# Reading a nanobody interface, one side chain at a time

Our target was the molybdopterin synthase sulfur carrier subunit from Bacillales: MIKVLFFAGMQEAAGTSEMTWDRETVTVEEVRKHVQEVYPQLVQAGVVPVAVNEEFAGEEDPVQAGDTVAFIPPVSGG

We began with this nanobody: QVQLQESGGGLVQAGGSLRLSCAASGRTFGTLDMGWFRQAPGKEREFVAAVSMSTGRTYNADSVKGRFTISRDNAKNTVSLQMNSLKPEDTAVYYCAALAEDYELDGLIAYWGQGTQVTVSS

This is the structural model for those sequences.
């Protein structure tokens, strides 16, 4: 199970703070695509920074079962 | 709060090199990761490279692998991005970022610098 976390406006738009995906190995790009399929209202899911296990990640970085993927929309202010 | 100050941007010819620096100040406990993002005109901000604050492990976006190297100086609380073999497509504003836990938001937050312009002429 891959765990996906949403914060701020993405949490509000998704109506939940998290979702899970039953996959063994995918890429960050594939997680973005899956999130957009499940929550089409999350138009930002293709562009906001992502952290895998609390580390920034690029699109081709691997995500494995047991990993946590956080979508981190920019927040305004200091 | 973490405050980030970038330096090292500028104009360079294609094939050239630049070294960006980012100094972190303020409250730095709870910072998990530091890295670089960039935003080209008309495009969204994209990940470039990062380093884990706990392990020192580094990561690069595929588009810059073999050309850009991120490094960290724990004693000076800085991260640097060595950019070699620059291409016009690397032209962007480069932002330093720090990933931290925010207990008021009950989640993760990213602190951003003001950005430094990198322009690569052909």
């Amino acid at each position: 199970m891959i765990k996906v976390l949403f914060f701020a406006g993405m949490q509000e738009a998704a109506g939940t703070s998290e979702m899970t995906w039953d996959r063994e190995t995918v890429t960050v790009e594939e997680v973005r695509k899956h999130v957009q399929e499940v929550y089409p209202q999350l138009v930002q899911a293709g562009v906001v920074p992502v952290a895998v296990n609390e580390e920034f990640a690029g699109e081709e970085d691997p995500v494995q079962a047991g990993d946590t993927v956080a979508f981190i929309p920019p927040v305004s202010g200091g | 709060q973490v405050q980030l100050q970038e330096s090292g941007g500028g104009l360079v010819q294609a094939g050239g090199s630049l070294r960006l620096s980012c100094a972190a100040s303020g409250r730095t406990f709870g910072t998990l990761d530091m890295g670089w993002f960039r935003q080209a005109p008309g495009k969204e901000r994209e990940f470039v490279a990062a380093v884990s604050m706990s392990t020192g492990r580094t990561y690069n976006a595929d588009s810059v692998k073999g050309r850009f190297t991120i490094s960290r100086d724990n004693a000076k609380n800085t991260v640097s991005l060595q950019m070699n073999s620059l291409k016009p497509e690397d032209t962007a504003v480069y932002y330093c970022a720090a990933l931290a836990e925010d207990y008021e938001l009950d989640g993760l937050i990213a602190y951003w610098g003001q950005g430094t312009q990198v322009t690569v002429s052909s």

Residues are numbered sequentially along each chain, without an antibody numbering scheme. All the structures and outcomes here came from computation, and none was checked at the bench.

The site lay mostly on target loops. Phe56 of the target was surrounded by the binder's Asp33, Phe37, Phe47, Ala50, Ala97 and Leu99. Beside it were the target's acidic Glu54 and Glu55, while the binder's CDR3 reached the target's nonpolar Phe7, Ile72 and Val75. Each trial made one mutation in the running best, initially the starting design, and was judged against it.

## Trial 1: G107D

Let's start in the binder's CDR3, where Gly107 only grazed the target's Phe7. G107D was predicted to leave binding about unchanged, so it was not kept. The aspartate did pack against Phe7, but a charged group is probably a poor partner for an aromatic face.

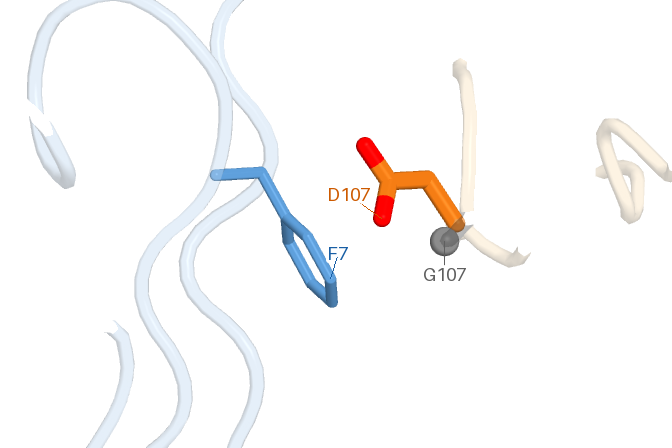
G107D near the target's Phe7, with the old side chain in gray, the new one in orange and target residues in blue. Dashes in these pictures mark polar contacts in a single prediction; the text follows the consensus of the predictions, so the two can differ.

## Trial 2: L32Y

In CDR1, Leu32 rested against the target's Glu54. The mutation L32Y was predicted to diminish binding and was dropped. No reliable bound arrangement emerged, so we can only guess that the ring was too bulky here.

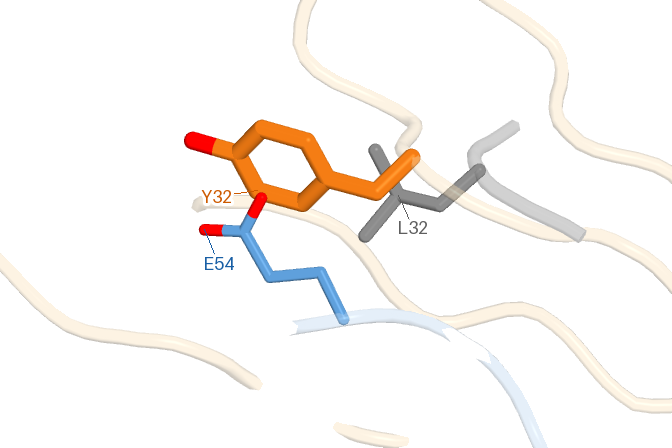
L32Y beside the target's Glu54.

## Trial 3: D33A

Next door in the binder, Asp33 packed against the target's Phe56 and hydrogen-bonded to its backbone. With D33A, predicted binding diminished, and aspartate stayed. The complex could not be modelled confidently, perhaps because a methyl group cannot supply that hydrogen bond.

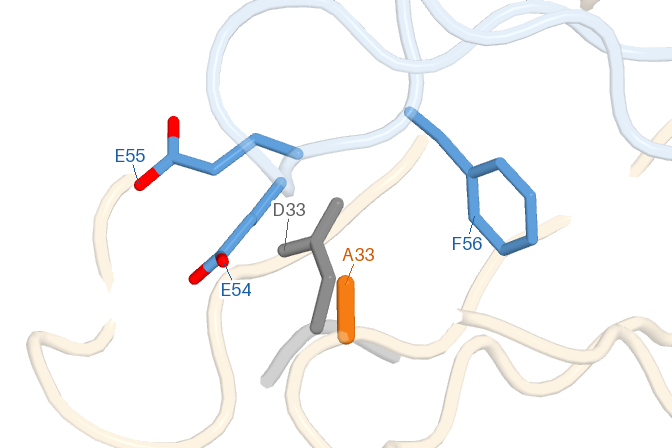
D33A with the target's Glu54, Glu55 and Phe56.

## Trial 4: L108Y

Leu108 in CDR3 lay against the target's Phe7 and Ile72. L108Y made little predicted difference to binding and was not adopted. Tyrosine kept those partners, reached the target's Ala70 and Glu54, and hydrogen-bonded to the latter. The binder's Tyr59 also gained a hydrogen bond to the target's Phe56 backbone. Notice that extra contacts need not add up to a better design.

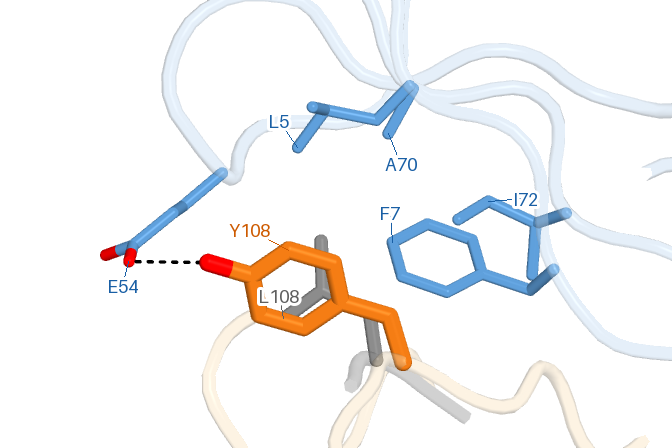
L108Y among the target's Phe7, Glu54, Ala70 and Ile72.

## Trial 5: S52Y

Ser52 in CDR2 just brushed the target's Glu55. Exchanging it through S52Y was predicted to diminish binding, so serine remained. The model offered no trustworthy placement; a large ring may simply have lacked room.

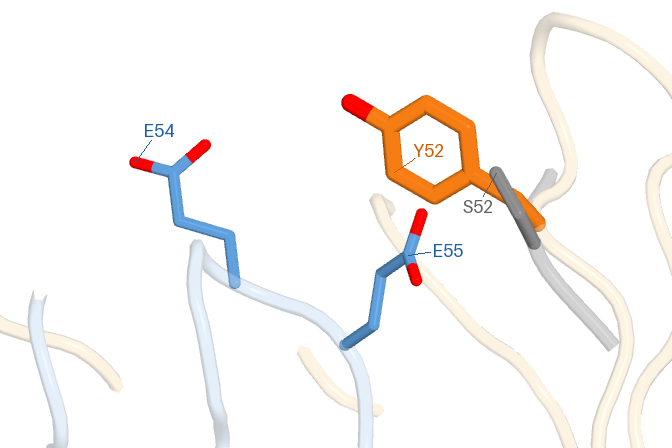
S52Y near the target's Glu54 and Glu55.

## Trial 6: G107M

We returned to the binder's Gly107 and its faint contact with the target's Phe7. G107M was predicted to boost binding and became the running best. Methionine packed against Phe7. Since aspartate had done so without benefit, the likely advantage was chemical: a flexible, nonpolar side chain can cover an aromatic ring without stripping water from a charge.

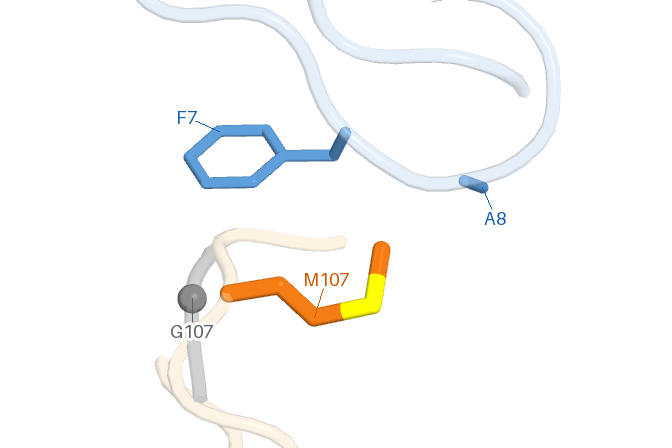
G107M beside the target's Phe7 and Ala8.

## Trial 7: R57I

Arg57 in CDR2 formed a salt bridge with the target's Glu55. Predicted binding held roughly steady under R57I, and arginine was retained. Isoleucine made no lasting target contact, while the binder's Leu99 picked up packing against Glu55. This particular salt bridge apparently contributed little, or its loss was offset.

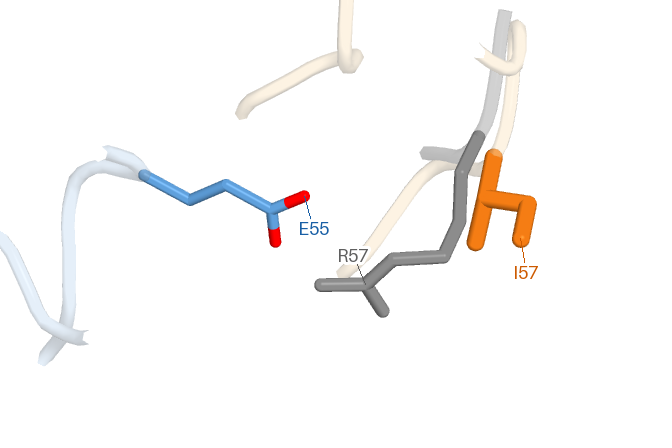
R57I and the target's Glu55.

## Trial 8: A110V

In the running best, Ala110 of CDR3 touched the target's Phe56. A110V was predicted to be about neutral for binding and was left behind. Valine reached the target's Pro49 and Ile72 as well, but the binder's Leu99 lost its hold on Ile72. Packing may have been merely redistributed.

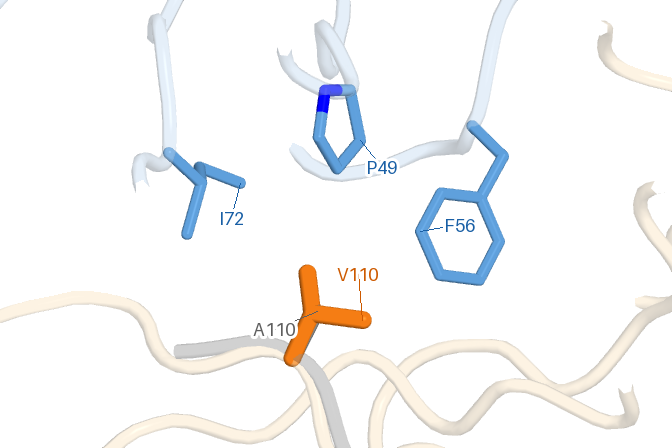
A110V with the target's Pro49, Phe56 and Ile72.

## Trial 9: L108I

Back in CDR3, Leu108 still packed against the target's Phe7 and Ile72. L108I was predicted to diminish binding sharply and was discarded. There was no dependable complex to inspect. Isoleucine is as greasy as leucine, but branches right beside the backbone, which suggests that shape mattered here.

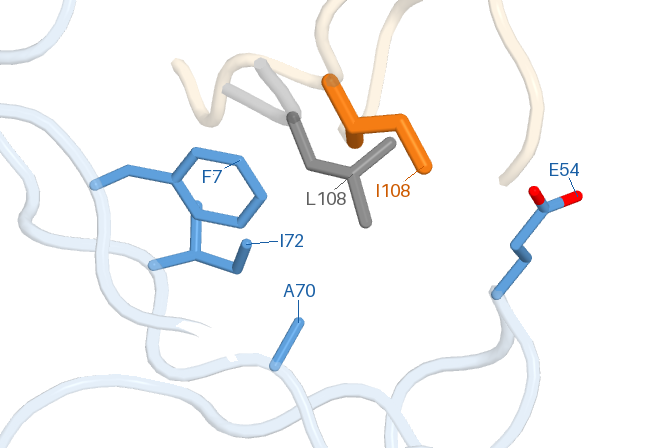
L108I among the target's Phe7, Glu54, Ala70 and Ile72.

## Trial 10: L99F

Leu99 of CDR3 sat centrally, touching the target's Glu54, Phe56 and Ile72. A large drop in predicted binding followed L99F, so leucine stayed. The variant's placement was uncertain; plausibly, a rigid ring overfilled a space that leucine already fitted.

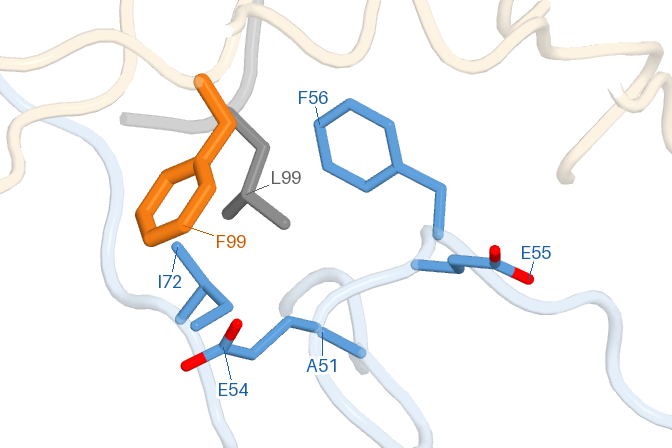
L99F laid onto the earlier design's pose, with the target's Glu54, Glu55, Phe56 and Ile72.

## Trial 11: L32Q

Consider again the binder's Leu32, lying against the target's Glu54. L32Q was predicted to diminish binding greatly and was set aside. No convincing complex was found. Taken with the tyrosine result, this hints that the position favored a compact, nonpolar side chain, despite its acidic neighbor.

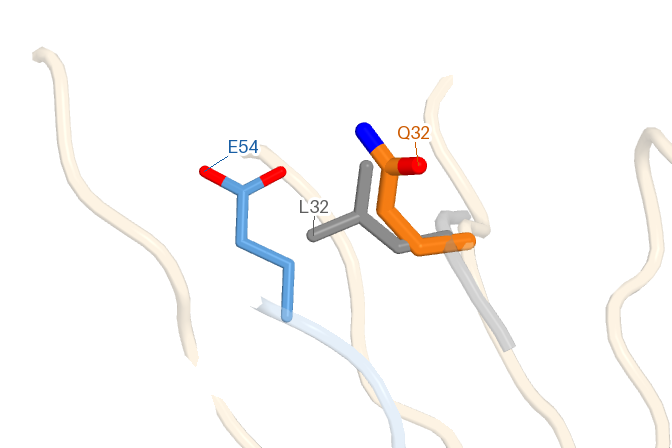
L32Q beside the target's Glu54.

## Trial 12: D106F

Asp106 in CDR3 had only a glancing contact with the target's Phe7. With D106F, predicted binding diminished steeply, and we kept aspartate. The model could not settle on a bound arrangement. So faint a contact does not explain the loss, though aspartate may have supported the loop's shape.

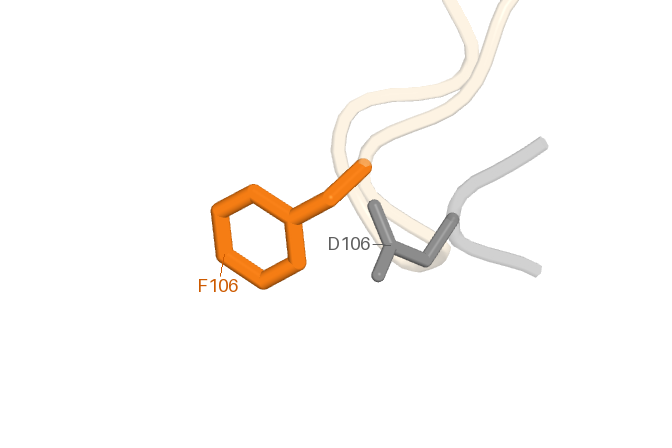
D106F, with no target residue close enough to be drawn.

## Trial 13: D33S

The binder's Asp33 now packed against the target's Glu55 and Phe56, still hydrogen-bonding to the Phe56 backbone. D33S was predicted to boost binding and joined Met107 in the running best.

Serine gave up the Phe56 packing but preserved the hydrogen bond and the Glu55 contact. Nearby, the binder's Ser52 and Tyr59 gained hydrogen bonds to Glu55, and Ser52 packed against it too. Serine probably relieved repulsion beside the acidic target while keeping a polar group, which alanine had lacked.

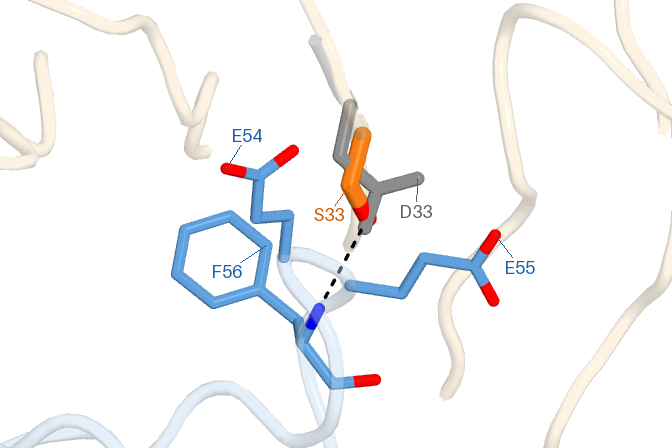
D33S with the target's Glu54, Glu55 and Phe56.

## Trial 14: S33I

The binder's new Ser33 touched the target's Glu55 and hydrogen-bonded to the Phe56 backbone. S33I was predicted to diminish binding severely, leaving serine in place. No reliable complex resulted. Like alanine, isoleucine has no side-chain hydrogen-bonding group, and its bulk may have added crowding.

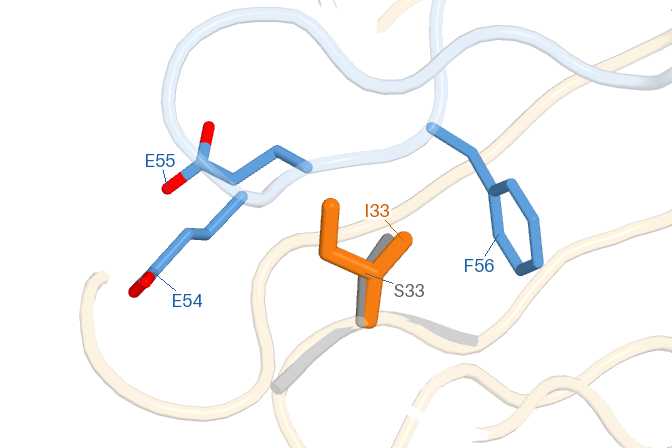
S33I laid onto the earlier design's pose, with the target's Glu54, Glu55 and Phe56.

## Trial 15: L108R

The mutation L108R replaced the CDR3 leucine that contacted the target's Phe7 and Ile72. Predicted binding diminished greatly, and the change was not carried forward. The binder could not be placed with confidence, possibly because a charge was costly to bury against these nonpolar residues.

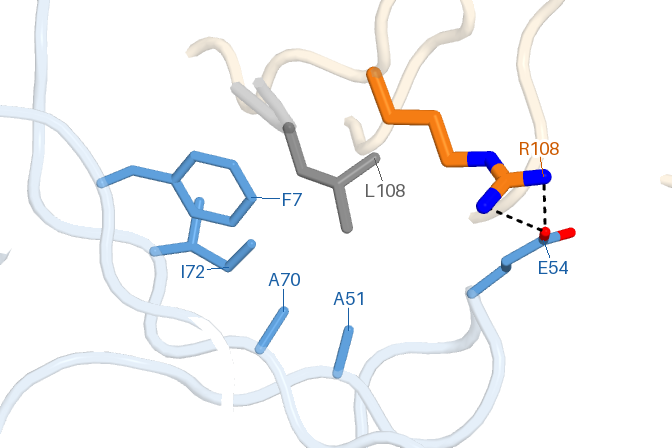
L108R among the target's Phe7, Glu54, Ala70 and Ile72.

## Trial 16: L108P

L108P altered the same binder leucine, seated against the target's Phe7 and Ile72. It was predicted to diminish binding by a wide margin and was dropped.

Proline kept those partners, but the binder shifted. Its Phe37 and Arg45 met the target's Pro74, and its Phe47 traded the target's Phe56 for Pro49. Its Leu32 and Glu44 also lost the target's Glu54 and Val47, respectively. Proline's constrained backbone may have reshaped CDR3 and unsettled the wider interface.

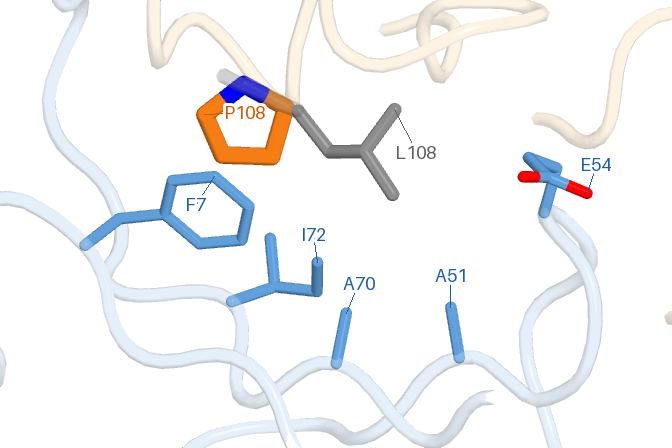
L108P among the target's Phe7, Glu54, Ala70 and Ile72.

## Trial 17: L108N

L108N put an amide where the binder's Leu108 met the target's Phe7 and Ile72. The prediction was for greatly diminished binding, so leucine remained. No credible bound structure emerged. Asparagine resembles leucine in outline, but probably lacked the nonpolar surface that both leucine and tyrosine offered.

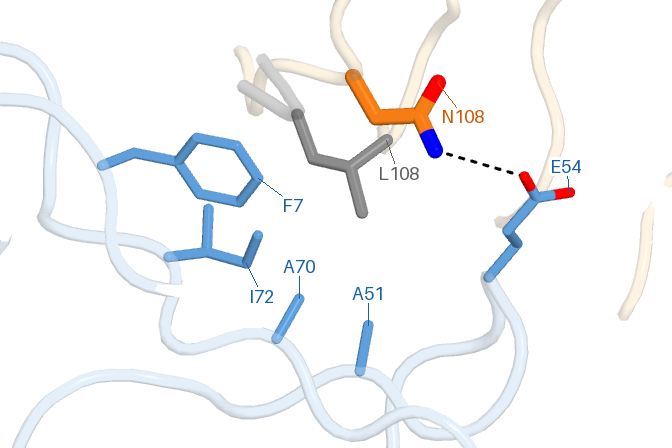
L108N among the target's Phe7, Glu54, Ala70 and Ile72.

## Trial 18: Y59K

In CDR2, Tyr59 packed against the target's Glu55 and hydrogen-bonded to it. Y59K was predicted to boost binding, making it the running best alongside Ser33 and Met107. Lysine formed a salt bridge with Glu55. A positive charge likely complemented this acidic surface better than a neutral hydroxyl did.

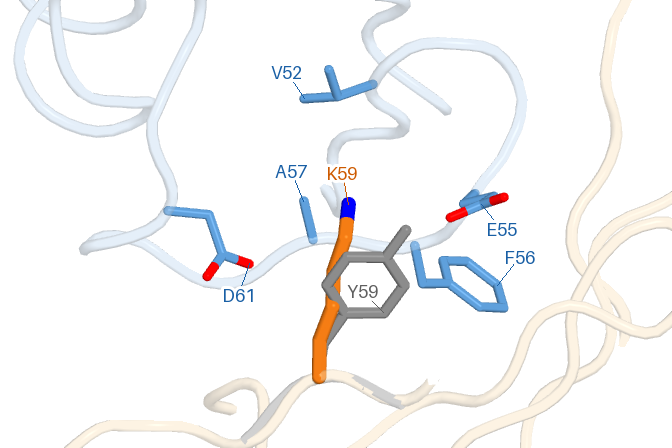
Y59K with the target's Glu55, Phe56, Ala57 and Asp61.

## Trial 19: K59L

The binder's Lys59 was now paired with the target's Glu55 in that salt bridge. Under K59L, predicted binding diminished, and lysine was kept. Leucine packed against the target's Ala57 and Asp61 instead, while the binder's Ile109 lost contact with the target's Val75. The new packing apparently could not replace the charge pair.

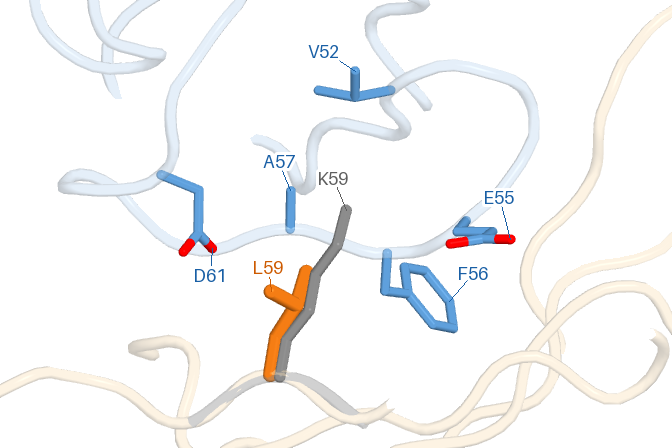
K59L with the target's Glu55, Phe56, Ala57 and Asp61.

## What this target wants from a binder

The best design overall carried D33S/Y59K/G107M: QVQLQESGGGLVQAGGSLRLSCAASGRTFGTLSMGWFRQAPGKEREFVAAVSMSTGRTKNADSVKGRFTISRDNAKNTVSLQMNSLKPEDTAVYYCAALAEDYELDMLIAYWGQGTQVTVSS

It was predicted to bind far better than the starting design, and its interface was modelled with confidence.

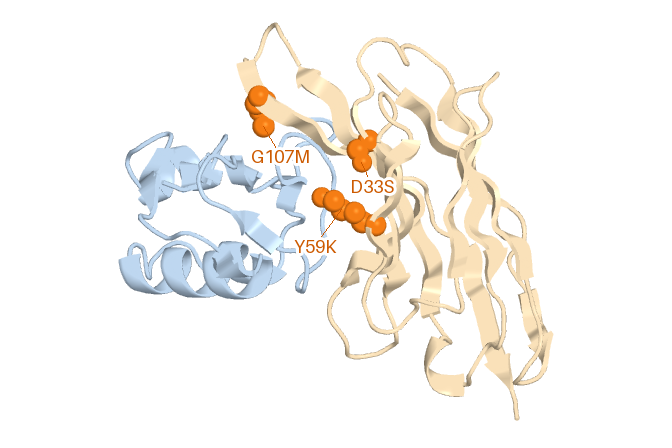
The whole final complex, with the target in pale blue, the binder in pale orange and the side chains that differ from the start as orange spheres.

So what should we take away? The predictions favored a snug, nonpolar enclosure for the target's Phe56, supplied by the binder's Phe37, Phe47, Ala50, Ala97, Leu99 and Ala110. Of these, only positions 99 and 110 were varied, and neither gained from extra bulk. The target's Phe7 and Ile72 also suited nonpolar partners: methionine at binder position 107 for Phe7, and leucine at 108 for both, with tyrosine tolerated there in an earlier design.

Around the target's Glu55, the predictions favored small polar residues and a well-placed positive charge. In the binder, that meant Ser33, which also held the Phe56 backbone, together with Ser52 and Lys59. The salt bridge from Arg57 seemed more dispensable. Leucine remained the preferred residue at binder position 32, against the target's Glu54.

Finally, the predictions argued against aromatic rings at binder positions 32, 52, 99 and 106, glutamine at 32, and side chains unable to hydrogen-bond at 33. At 108, they disfavored arginine, asparagine, proline and even isoleucine. Throughout, the fit and chemistry of a contact appeared to matter more than simply making one.